# Nanobody mutations at the surface of a molybdopterin synthase sulfur carrier

The surface covered by this nanobody spans a face of β-strands and the neighbouring C-terminal tail of the target, the molybdopterin synthase sulfur carrier subunit from Subtercola. Every structure and binding effect described here is predicted by computation, not measured.

Target sequence: MDARSQAVTEGADGRSRVGVRVRYFAAAKAAAGVAEEVCEVGDGSTIDALLGEAGLGGHPVLGRSTFLVNGVATTDRAHLLRDADQLDVLPPFAGG

Starting nanobody: QVQLQESGGGLVQAGGSLRLSCAASGSIKLVANSGWYRQAPGKEREQVAGINIAGSTNYADSVKGRFTISRDNDTVYLQMNSLKPEDTAVYYCAAEIILESEPSELNRYWGQGTQVTVSS

Here is the predicted structure of the unmutated complex.
């Protein structure tokens, strides 16, 4: 772990790097390959940008997903994220 | 711990209407997705309608334009208009729920079913 893990660093766009907690549920978990992770993004990055950095930007399940940001539902992938935000990824309803 | 309770089923003449309700109870953190399924005798269970936490809906082609799903907090409704004998089935409520005790898990729960019978 380099010294940058102990201090706020800037990304290439000049924004502070922040940690967003991400939980993936059901089919979104299968798509991501993990149940949860901390994604480092620039402060004020969108949900769309975060998913792109996580390698999920074009995934069909994520394209139909809804999101919770700190418990508040949104489908707006342009929603802005801040340090320590909790992002929950809820896939579309699966048939039975 | 979690219970889904359907109501509103019964006998109705063709062309009539029924409104089904499904109330979720228990230590629920979130009802993410909800839907209605039906199963007629000798047939496989099929989804007739679904609704997500943001309010987006989907319908089976066989009911589109006649059925409307809606939600109000932890209760989901199915308004069924212009009913046909082919709609006769047991209707099941389903919901994908995050429990307060397991906030990282999204699981599916089912109601006991309510009979809908449409006579010609």
């Amino acid at each position: 772990m380099d010294a940058r893990s102990q201090a706020v660093t800037e990304g290439a766009d000049g924004r502070s790097r922040v940690g967003v907690r991400v939980r993936y549920f059901a089919a979104a978990k299968a798509a991501a390959g993990v149940a949860e992770e901390v994604c480092e993004v620039g402060d004020g990055s969108t949900i769309d940008a975060l998913l792109g950095e996580a390698g999920l930007g074009g995934h069909p399940v994520l394209g139909r997903s809804t999101f919770l940001v700190n418990g508040v539902a949104t489908t707006d992938r342009a929603h802005l994220l801040r340090d320590a935000d909790q992002l929950d990824v809820l896939p579309p309803f699966a048939g039975g | 711990q979690v219970q889904l309770q359907e109501s509103g089923g019964g006998l109705v003449q063709a062309g009539g209407s029924l409104r089904l309700s499904c109330a979720a109870s228990g230590s629920i953190k979130l009802v993410a997705n909800s839907g209605w399924y039906r199963q007629a005798p000798g047939k496989e269970r099929e989804q007739v309608a679904g609704i997500n936490i943001a309010g987006s809906t989907n319908y089976a082609d066989s009911v589109k334009g006649r059925f409307t799903i809606s939600r109000d907090n932890d209760t989901v409704y199915l308004q069924m208009n212009s009913l046909k004998p082919e709609d006769t089935a047991v209707y099941y409520c389903a919901a994908e729920i995050i429990l307060e005790s397991e906030p990282s898990e999204l699981n599916r729960y089912w109601g006991q079913g309510t009979q809908v019978t449409v006579s010609s």

Numbering runs sequentially along each chain, without an antibody scheme. At the start, the nanobody's CDR1 and CDR2 loops meet target Leu68, Ala73 and Leu90, while CDR3 reaches Arg23, Phe25 and the tail around Phe93. All mutations are in the nanobody. Each candidate is built from and compared with the baseline, the best design up to that point.

## 1. Leu106Tyr

Leu106Tyr, in CDR3, is predicted to strengthen binding. Leucine rests against target Phe25 alone, whereas tyrosine also reaches Leu90, Pro91 and Phe93 and hydrogen-bonds to the Pro91 backbone. A broad ring with a polar tip plausibly suits this mix of nonpolar side chains and exposed backbone. The pose shifts: nanobody Ala32 moves from Leu90 to Thr66, Asn33 releases the tail, and Glu96 gains a hydrogen bond to the Phe93 backbone. This candidate becomes the baseline.

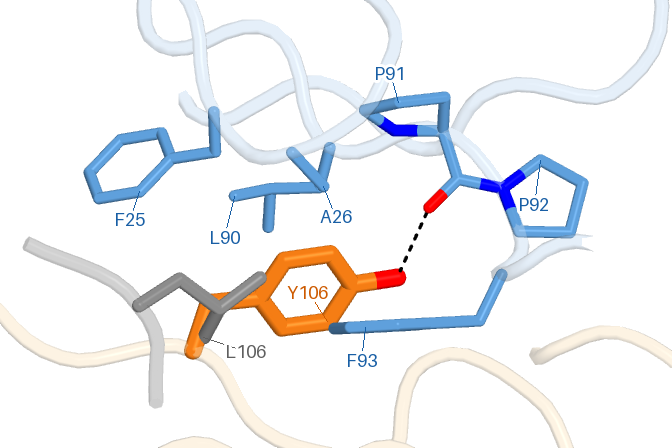
Leu106Tyr beside target Phe25, Leu90, Pro91 and Phe93, with the old side chain in gray, the new one in orange and target residues in blue. Only one of the repeated predictions is pictured each time, with dashes for its possible hydrogen bonds; the text goes by what most predictions agree on, which may be fewer bonds.

## 2. Ile98Tyr/Arg108Gln

The CDR3 pair Ile98Tyr/Arg108Gln is predicted to diminish binding sharply. In the baseline, Ile98 lies against target Leu90, and Arg108 hydrogen-bonds to the backbone of Phe93, Ala94 and Gly95. Losing that hold on the tail could contribute, but the candidate cannot be placed reliably and the two effects cannot be separated.

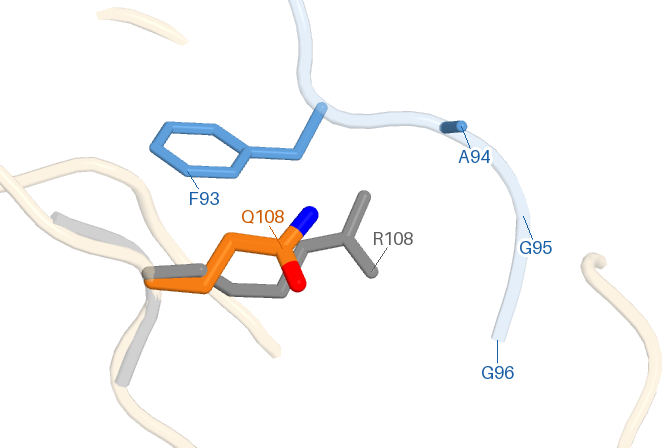
Arg108Gln, overlaid on the earlier pose, near target Phe93 through Gly96.

## 3. Ile53Val/Asn107Gln

With Ile53Val/Asn107Gln, the nanobody is expected to be a weaker binder. In CDR2, valine settles against target Thr66 and Ala73, which isoleucine only grazes, and nanobody Leu30 gains contact with Leu68. CDR3 position 107 brushes Phe93 with either amide. These contacts do not explain the decline, and the baseline stands.

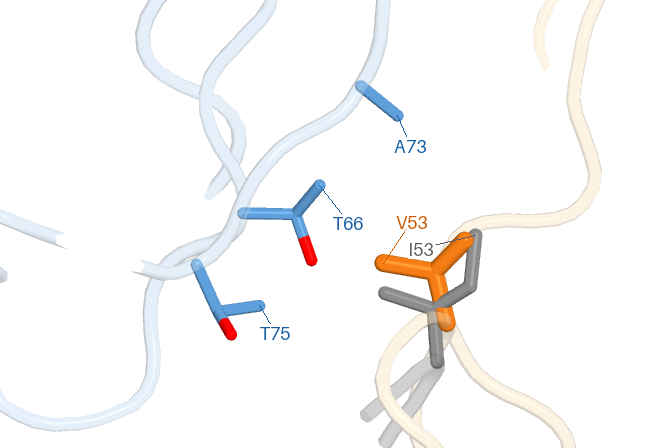
Ile53Val beside target Thr66, Ala73 and Thr75.

## 4. Glu102Gly

Glu102Gly is predicted to bind much worse. Neither residue at this CDR3 position makes lasting contact with the target, and elsewhere nanobody Ile53 merely replaces Ala32 against target Thr66. The cause may be indirect, since glycine removes a charge and can loosen a loop.

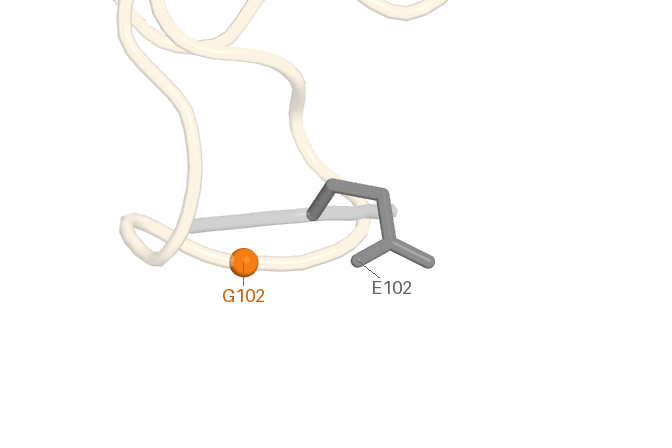
Glu102Gly, with the old nanobody overlaid on the new pose and no target residue near enough to draw.

## 5. Ala32His/Ile53Tyr

Ala32His/Ile53Tyr is predicted to weaken binding greatly, and yields no dependable pose. Ala32 in CDR1 sits against target Thr66, while Ile53 skims Thr66, Ala73 and Thr75. Two rings may crowd this patch, although either mutation alone could be responsible.

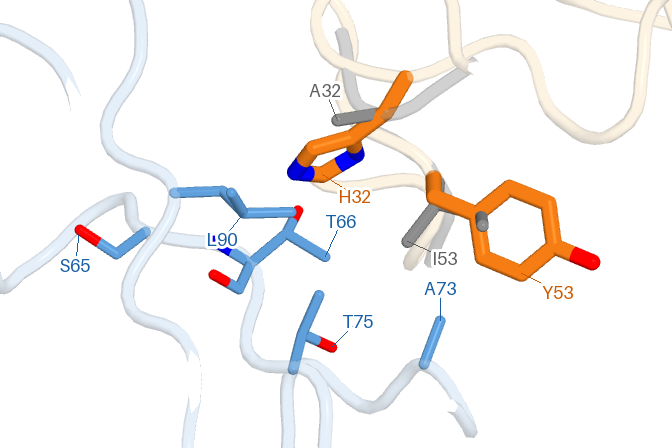
Ala32His/Ile53Tyr, overlaid on the earlier pose, near target Thr66, Ala73, Thr75 and Leu90.

## 6. Glu96Leu

On its own, Glu96Leu is predicted to diminish binding severely. The CDR3 glutamate lies along target Pro92 and Phe93 and hydrogen-bonds to the Phe93 backbone. A leucine side chain cannot make that bond, which suggests a need for polarity here, though the mutant's placement is too uncertain to confirm it.

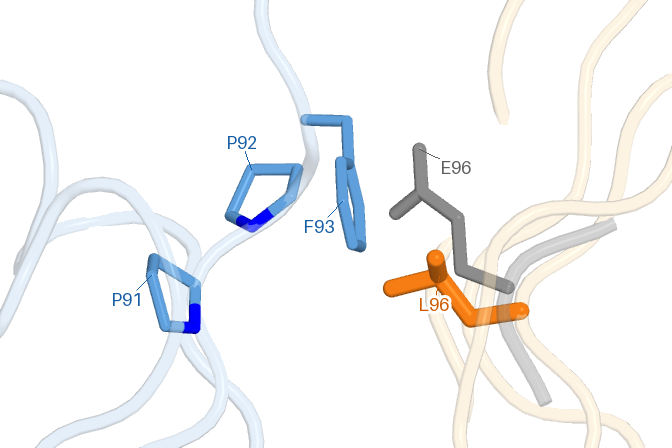
Glu96Leu, overlaid on the earlier pose, beside target Pro91, Pro92 and Phe93.

## 7. Ala54Phe/Tyr106Gln

A far weaker binder is expected from Ala54Phe/Tyr106Gln, whose position on the target is unresolved. Phenylalanine adds bulk where CDR2 Ala54 meets target Thr75, and glutamine removes the ring spanning Phe25, Leu90, Pro91 and Phe93. Crowding, lost nonpolar contact or both could account for the result.

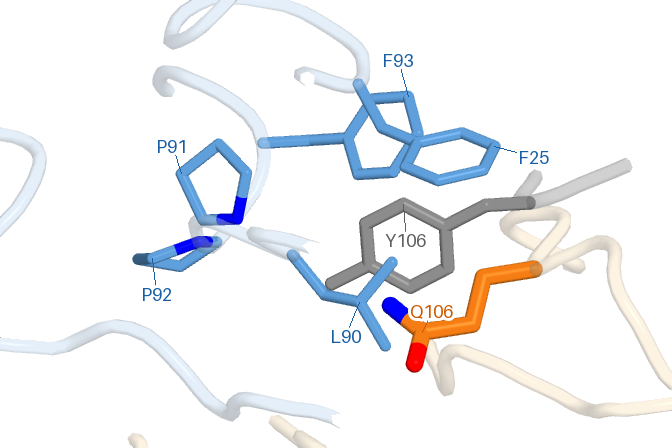
Tyr106Gln, overlaid on the earlier pose, near target Phe25, Leu90, Pro91 and Phe93.

## 8. Glu102Arg/Tyr106Leu/Arg108Gln

The CDR3 triple Glu102Arg/Tyr106Leu/Arg108Gln is predicted to bind far worse. It reverses a charge away from the contact surface, gives up the tyrosine's hydrogen bond to target Pro91, and removes the arginine that holds the tail backbone. No trustworthy pose emerges, and no single cause can be assigned.

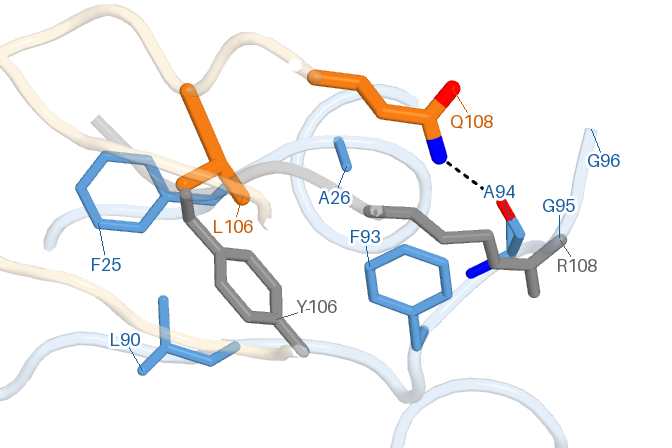
Tyr106Leu and Arg108Gln near target Phe25, Leu90 and Phe93 through Gly96.

## 9. Asn52Asp/Arg108Gln

Asn52Asp/Arg108Gln is predicted to boost binding. In CDR2, Asn52 only brushes target Thr75, whereas the negatively charged aspartate forms a salt bridge with Arg64 on a target helix. Gln108 stays against Phe93 but lacks the arginine's backbone hydrogen bonds. Nanobody Asn33 gains a bond to the Arg64 backbone, framework Trp110 meets target Gly95, and Tyr37 loses Gly96.

The salt bridge is a plausible benefit, though it is not tested alone. Gln108, also present in candidates 2 and 8, is evidently acceptable in this setting. Both mutations are carried forward.

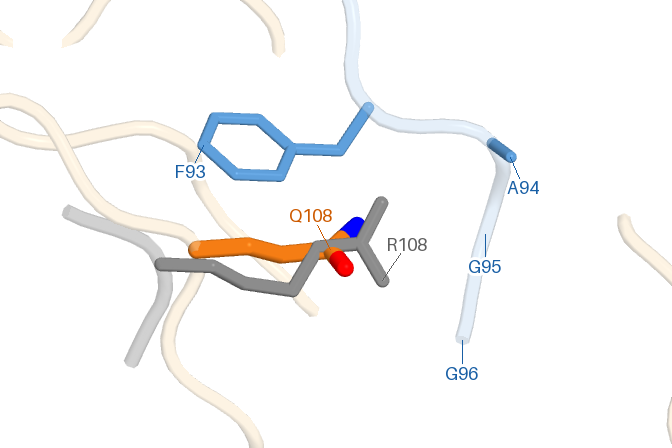
Arg108Gln beside target Phe93, Ala94, Gly95 and Gly96.

## 10. Ile53Val/Glu96Asp/Ile98Tyr

Ile53Val/Glu96Asp/Ile98Tyr is expected to be a stronger binder. Where Ile98 contacts only target Leu90, tyrosine covers Phe25, Leu68 and Leu90 and hydrogen-bonds to Arg23, matching a nonpolar patch with a polar rim. The shorter Asp96 loses Pro92 but keeps the bond to the Phe93 backbone, and Val53 remains peripheral. Nanobody Tyr106 adds a bond to the Leu90 backbone and Leu30 meets Ala73, while Asn33 and Ser56 lose their bonds to Arg64.

Tyr98 shows the largest change in contacts, yet the credit belongs to the set, which joins the baseline. The contrast with candidates 2 and 3 suggests that Tyr98 and Val53 depend on the residues accompanying them.

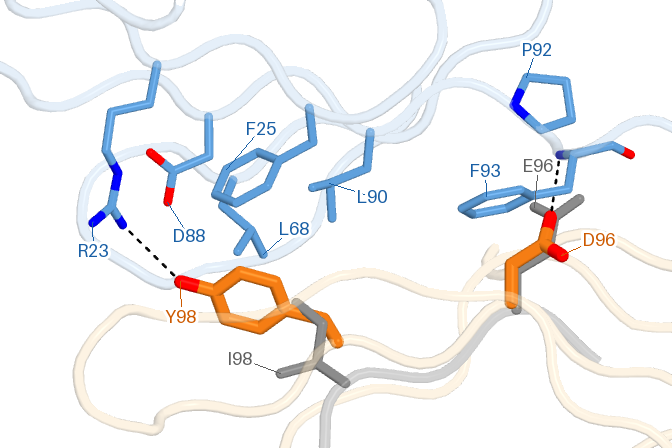
Ile98Tyr and Glu96Asp near target Arg23, Phe25, Leu68, Leu90 and Phe93.

## 11. Leu30Met/Tyr98Ile/Gln108Val

Binding is predicted to weaken markedly with Leu30Met/Tyr98Ile/Gln108Val. Isoleucine lacks the ring and hydroxyl that link target Leu68 and Phe25 to Arg23, and the other mutations alter side chains resting on Ala73 and Phe93. Without a reliable model of the complex, their shares remain unknown.

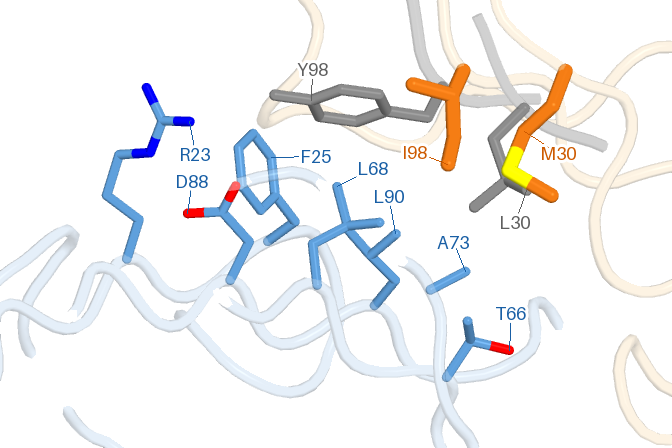
Tyr98Ile and Leu30Met, overlaid on the earlier pose, near target Arg23, Phe25, Leu68, Ala73 and Leu90.

## 12. Val31Ile

Val31Ile is predicted to leave binding essentially unchanged. Neither side chain at this CDR1 position engages the target consistently, so the extra carbon probably has nothing to meet. The baseline keeps valine.

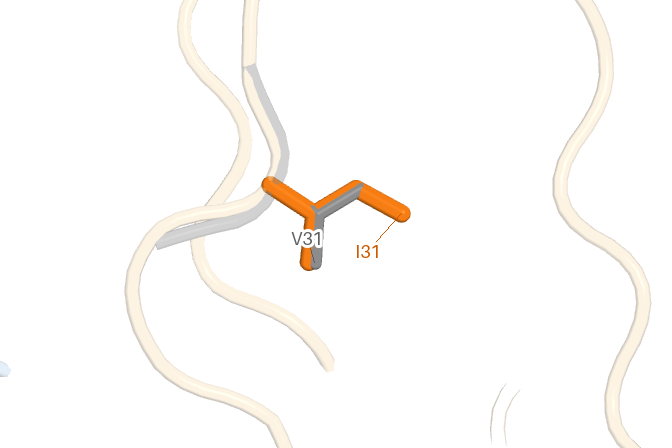
Val31Ile, with no target residue close enough to be drawn.

## 13. Tyr98Phe/Tyr106Ala/Asn107Asp

Tyr98Phe/Tyr106Ala/Asn107Asp is predicted to diminish binding steeply, with the pose left uncertain. Phenylalanine cannot hydrogen-bond to target Arg23, alanine removes the ring lying between Phe25 and the tail, and aspartate puts a charge near Phe93. Losing the Tyr106 ring looks the most disruptive, but that is an inference.

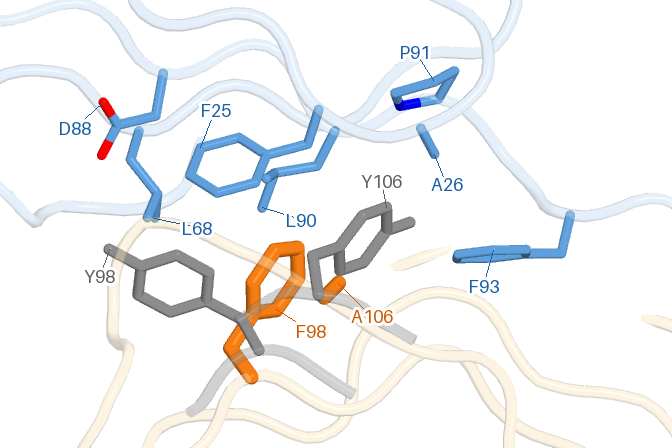
Tyr98Phe and Tyr106Ala, overlaid on the earlier pose, near target Phe25, Leu68, Leu90 and Phe93.

## 14. Ala54Gly

With Ala54Gly, the nanobody is predicted to bind about as well as before. In this baseline Ala54 only grazes target Thr75, as does glycine, so the methyl group appears to contribute little. Alanine is retained.

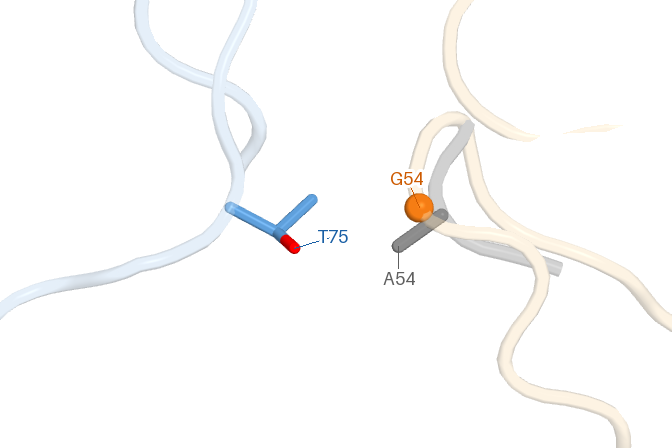
Ala54Gly next to target Thr75.

## 15. Tyr106Leu/Gln108Glu

Tyr106Leu/Gln108Glu is expected to be a much weaker binder. Leucine cannot reproduce the tyrosine's hydrogen bonds to the target backbone at Leu90 and Pro91. Glutamate brings a negative charge to Phe93, close to nanobody Asp96 and the target's C-terminus, where repulsion is possible. Both explanations are tentative because no convincing pose is found.

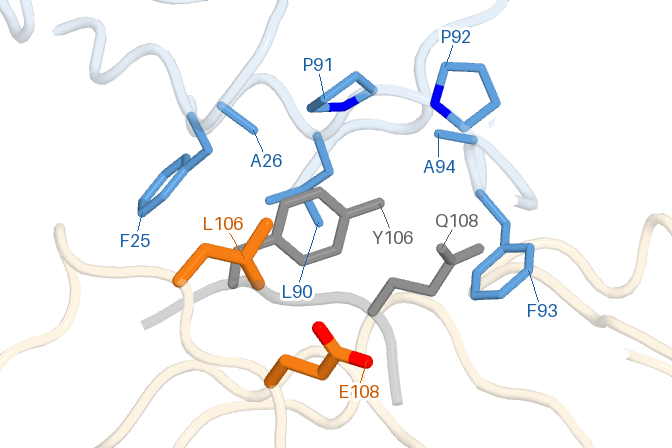
Tyr106Leu/Gln108Glu near target Phe25, Leu90, Pro91 and Phe93.

## 16. Lys29Tyr/Leu30Arg/Tyr106Met

Lys29Tyr/Leu30Arg/Tyr106Met is predicted to bind considerably worse and cannot be positioned with confidence. In CDR1, Lys29 skims target Gly71, and Leu30 makes a nonpolar contact with Ala73 that a charged arginine may suit poorly. Methionine at 106 is hydrophobic but has neither ring nor hydroxyl. Any of these changes may contribute.

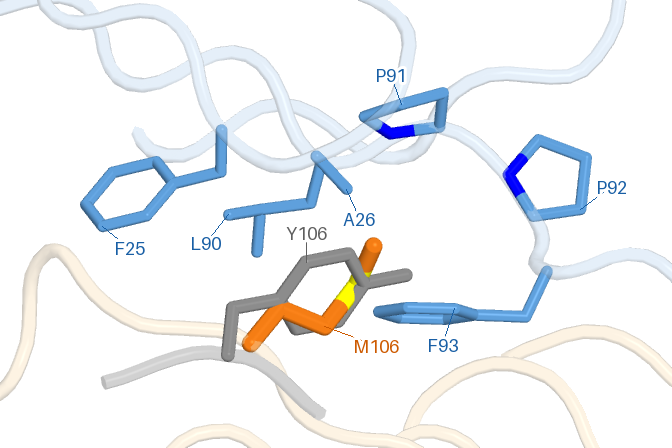
Tyr106Met, overlaid on the earlier pose, beside target Phe25, Leu90, Pro91 and Phe93.

## 17. Asp96Glu/Tyr98Val/Tyr106Leu

Asp96Glu/Tyr98Val/Tyr106Leu is predicted to weaken binding drastically, again without a credible pose. Glutamate bonds to the target's Phe93 backbone in earlier baselines, so suspicion falls more on the two aliphatic replacements, which offer less surface to Phe25 and Leu90 and no side-chain hydrogen bonds.

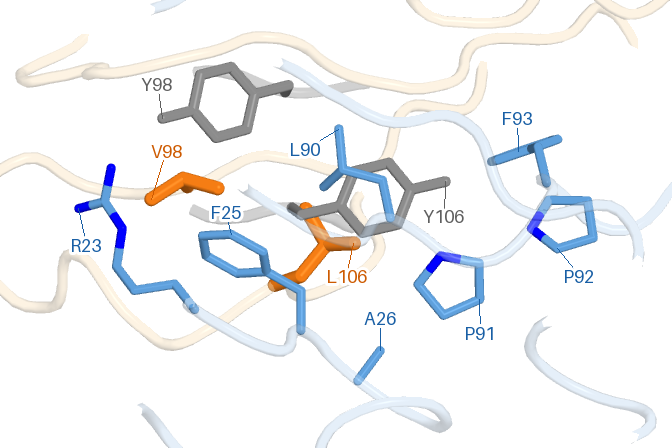
Tyr106Leu and Tyr98Val near target Arg23, Phe25, Leu90 and Phe93.

## 18. Gln108Gly

Gln108Gly is predicted to diminish binding. Glutamine rests against target Phe93, which glycine scarcely reaches. Framework Tyr37 and Trp110 lose Gly95, while nanobody Asn33 picks up Gly95, Gly96 and a bond to the Arg64 backbone. A side chain at 108 therefore seems to help seat the tail against the framework, and glutamine stays.

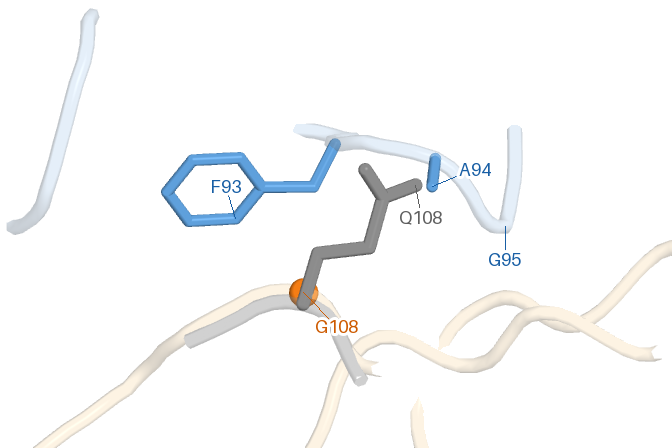
Gln108Gly beside target Phe93, Ala94 and Gly95.

## 19. Leu30Thr

A much weaker binder is expected from Leu30Thr. Leucine lies against target Ala73, and the shorter, more polar threonine may fail to maintain that contact or the shape of CDR1. The mutant's pose is too doubtful to tell which.

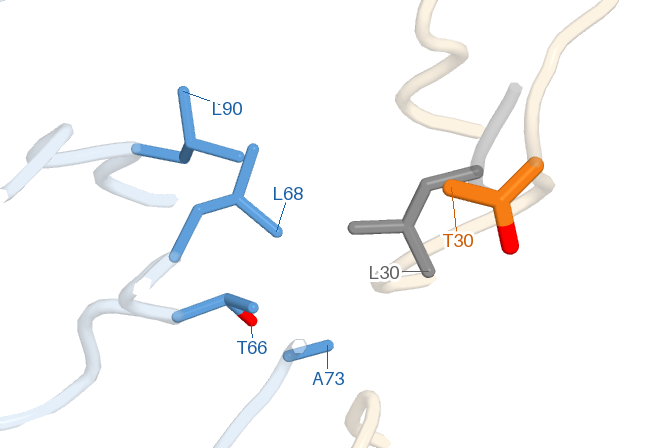
Leu30Thr, overlaid on the earlier pose, near target Thr66, Leu68, Ala73 and Leu90.

## Final design

The best design is candidate 10, which carries Asn52Asp/Ile53Val/Glu96Asp/Ile98Tyr/Leu106Tyr/Arg108Gln. It is predicted to bind far better than the starting nanobody, and its interface is modelled with confidence.

Final nanobody: QVQLQESGGGLVQAGGSLRLSCAASGSIKLVANSGWYRQAPGKEREQVAGIDVAGSTNYADSVKGRFTISRDNDTVYLQMNSLKPEDTAVYYCAADIYLESEPSEYNQYWGQGTQVTVSS

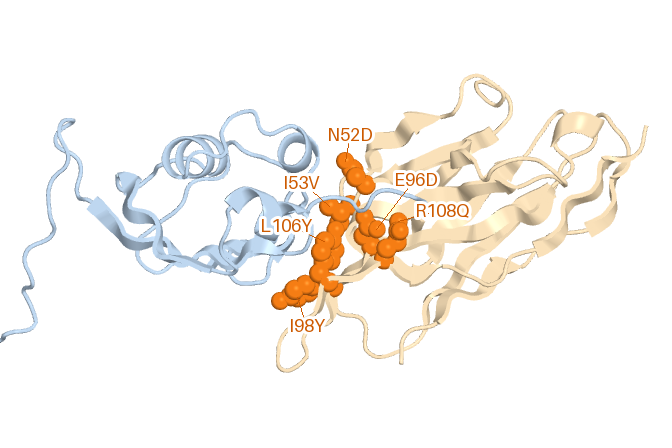
The final complex, with the target in pale blue, the nanobody in pale orange and side chains that differ from the start as orange spheres.

## What the predictions favor

The predictions favor tyrosines at nanobody positions 98 and 106, covering the target's nonpolar surface around Phe25 and Leu90 while hydrogen-bonding to Arg23 and to the backbone at Leu90 and Pro91. Only Tyr106 is shown to help on its own. Every candidate that replaces an established tyrosine at either position is predicted to bind far worse, although each carries other mutations too.

For the target's tail, the models prefer an acidic residue at nanobody position 96 to bond with the Phe93 backbone, a side chain such as Gln108 against Phe93, and framework Tyr37 and Trp110 at the terminal glycines. On the strands, nanobody Leu30 suits target Ala73, and the small Ala32 fits against Thr66. Asp52 is a less certain preference, as its salt bridge to Arg64 is not among the final model's main contacts.

Nanobody positions 31 and 54 tolerate the small changes tried. The predictions argue against leucine at 96, threonine at 30, glycine at 108 and paired rings at 32 and 53. They also disfavor glycine at 102, which shows that a CDR3 residue can matter without touching the target.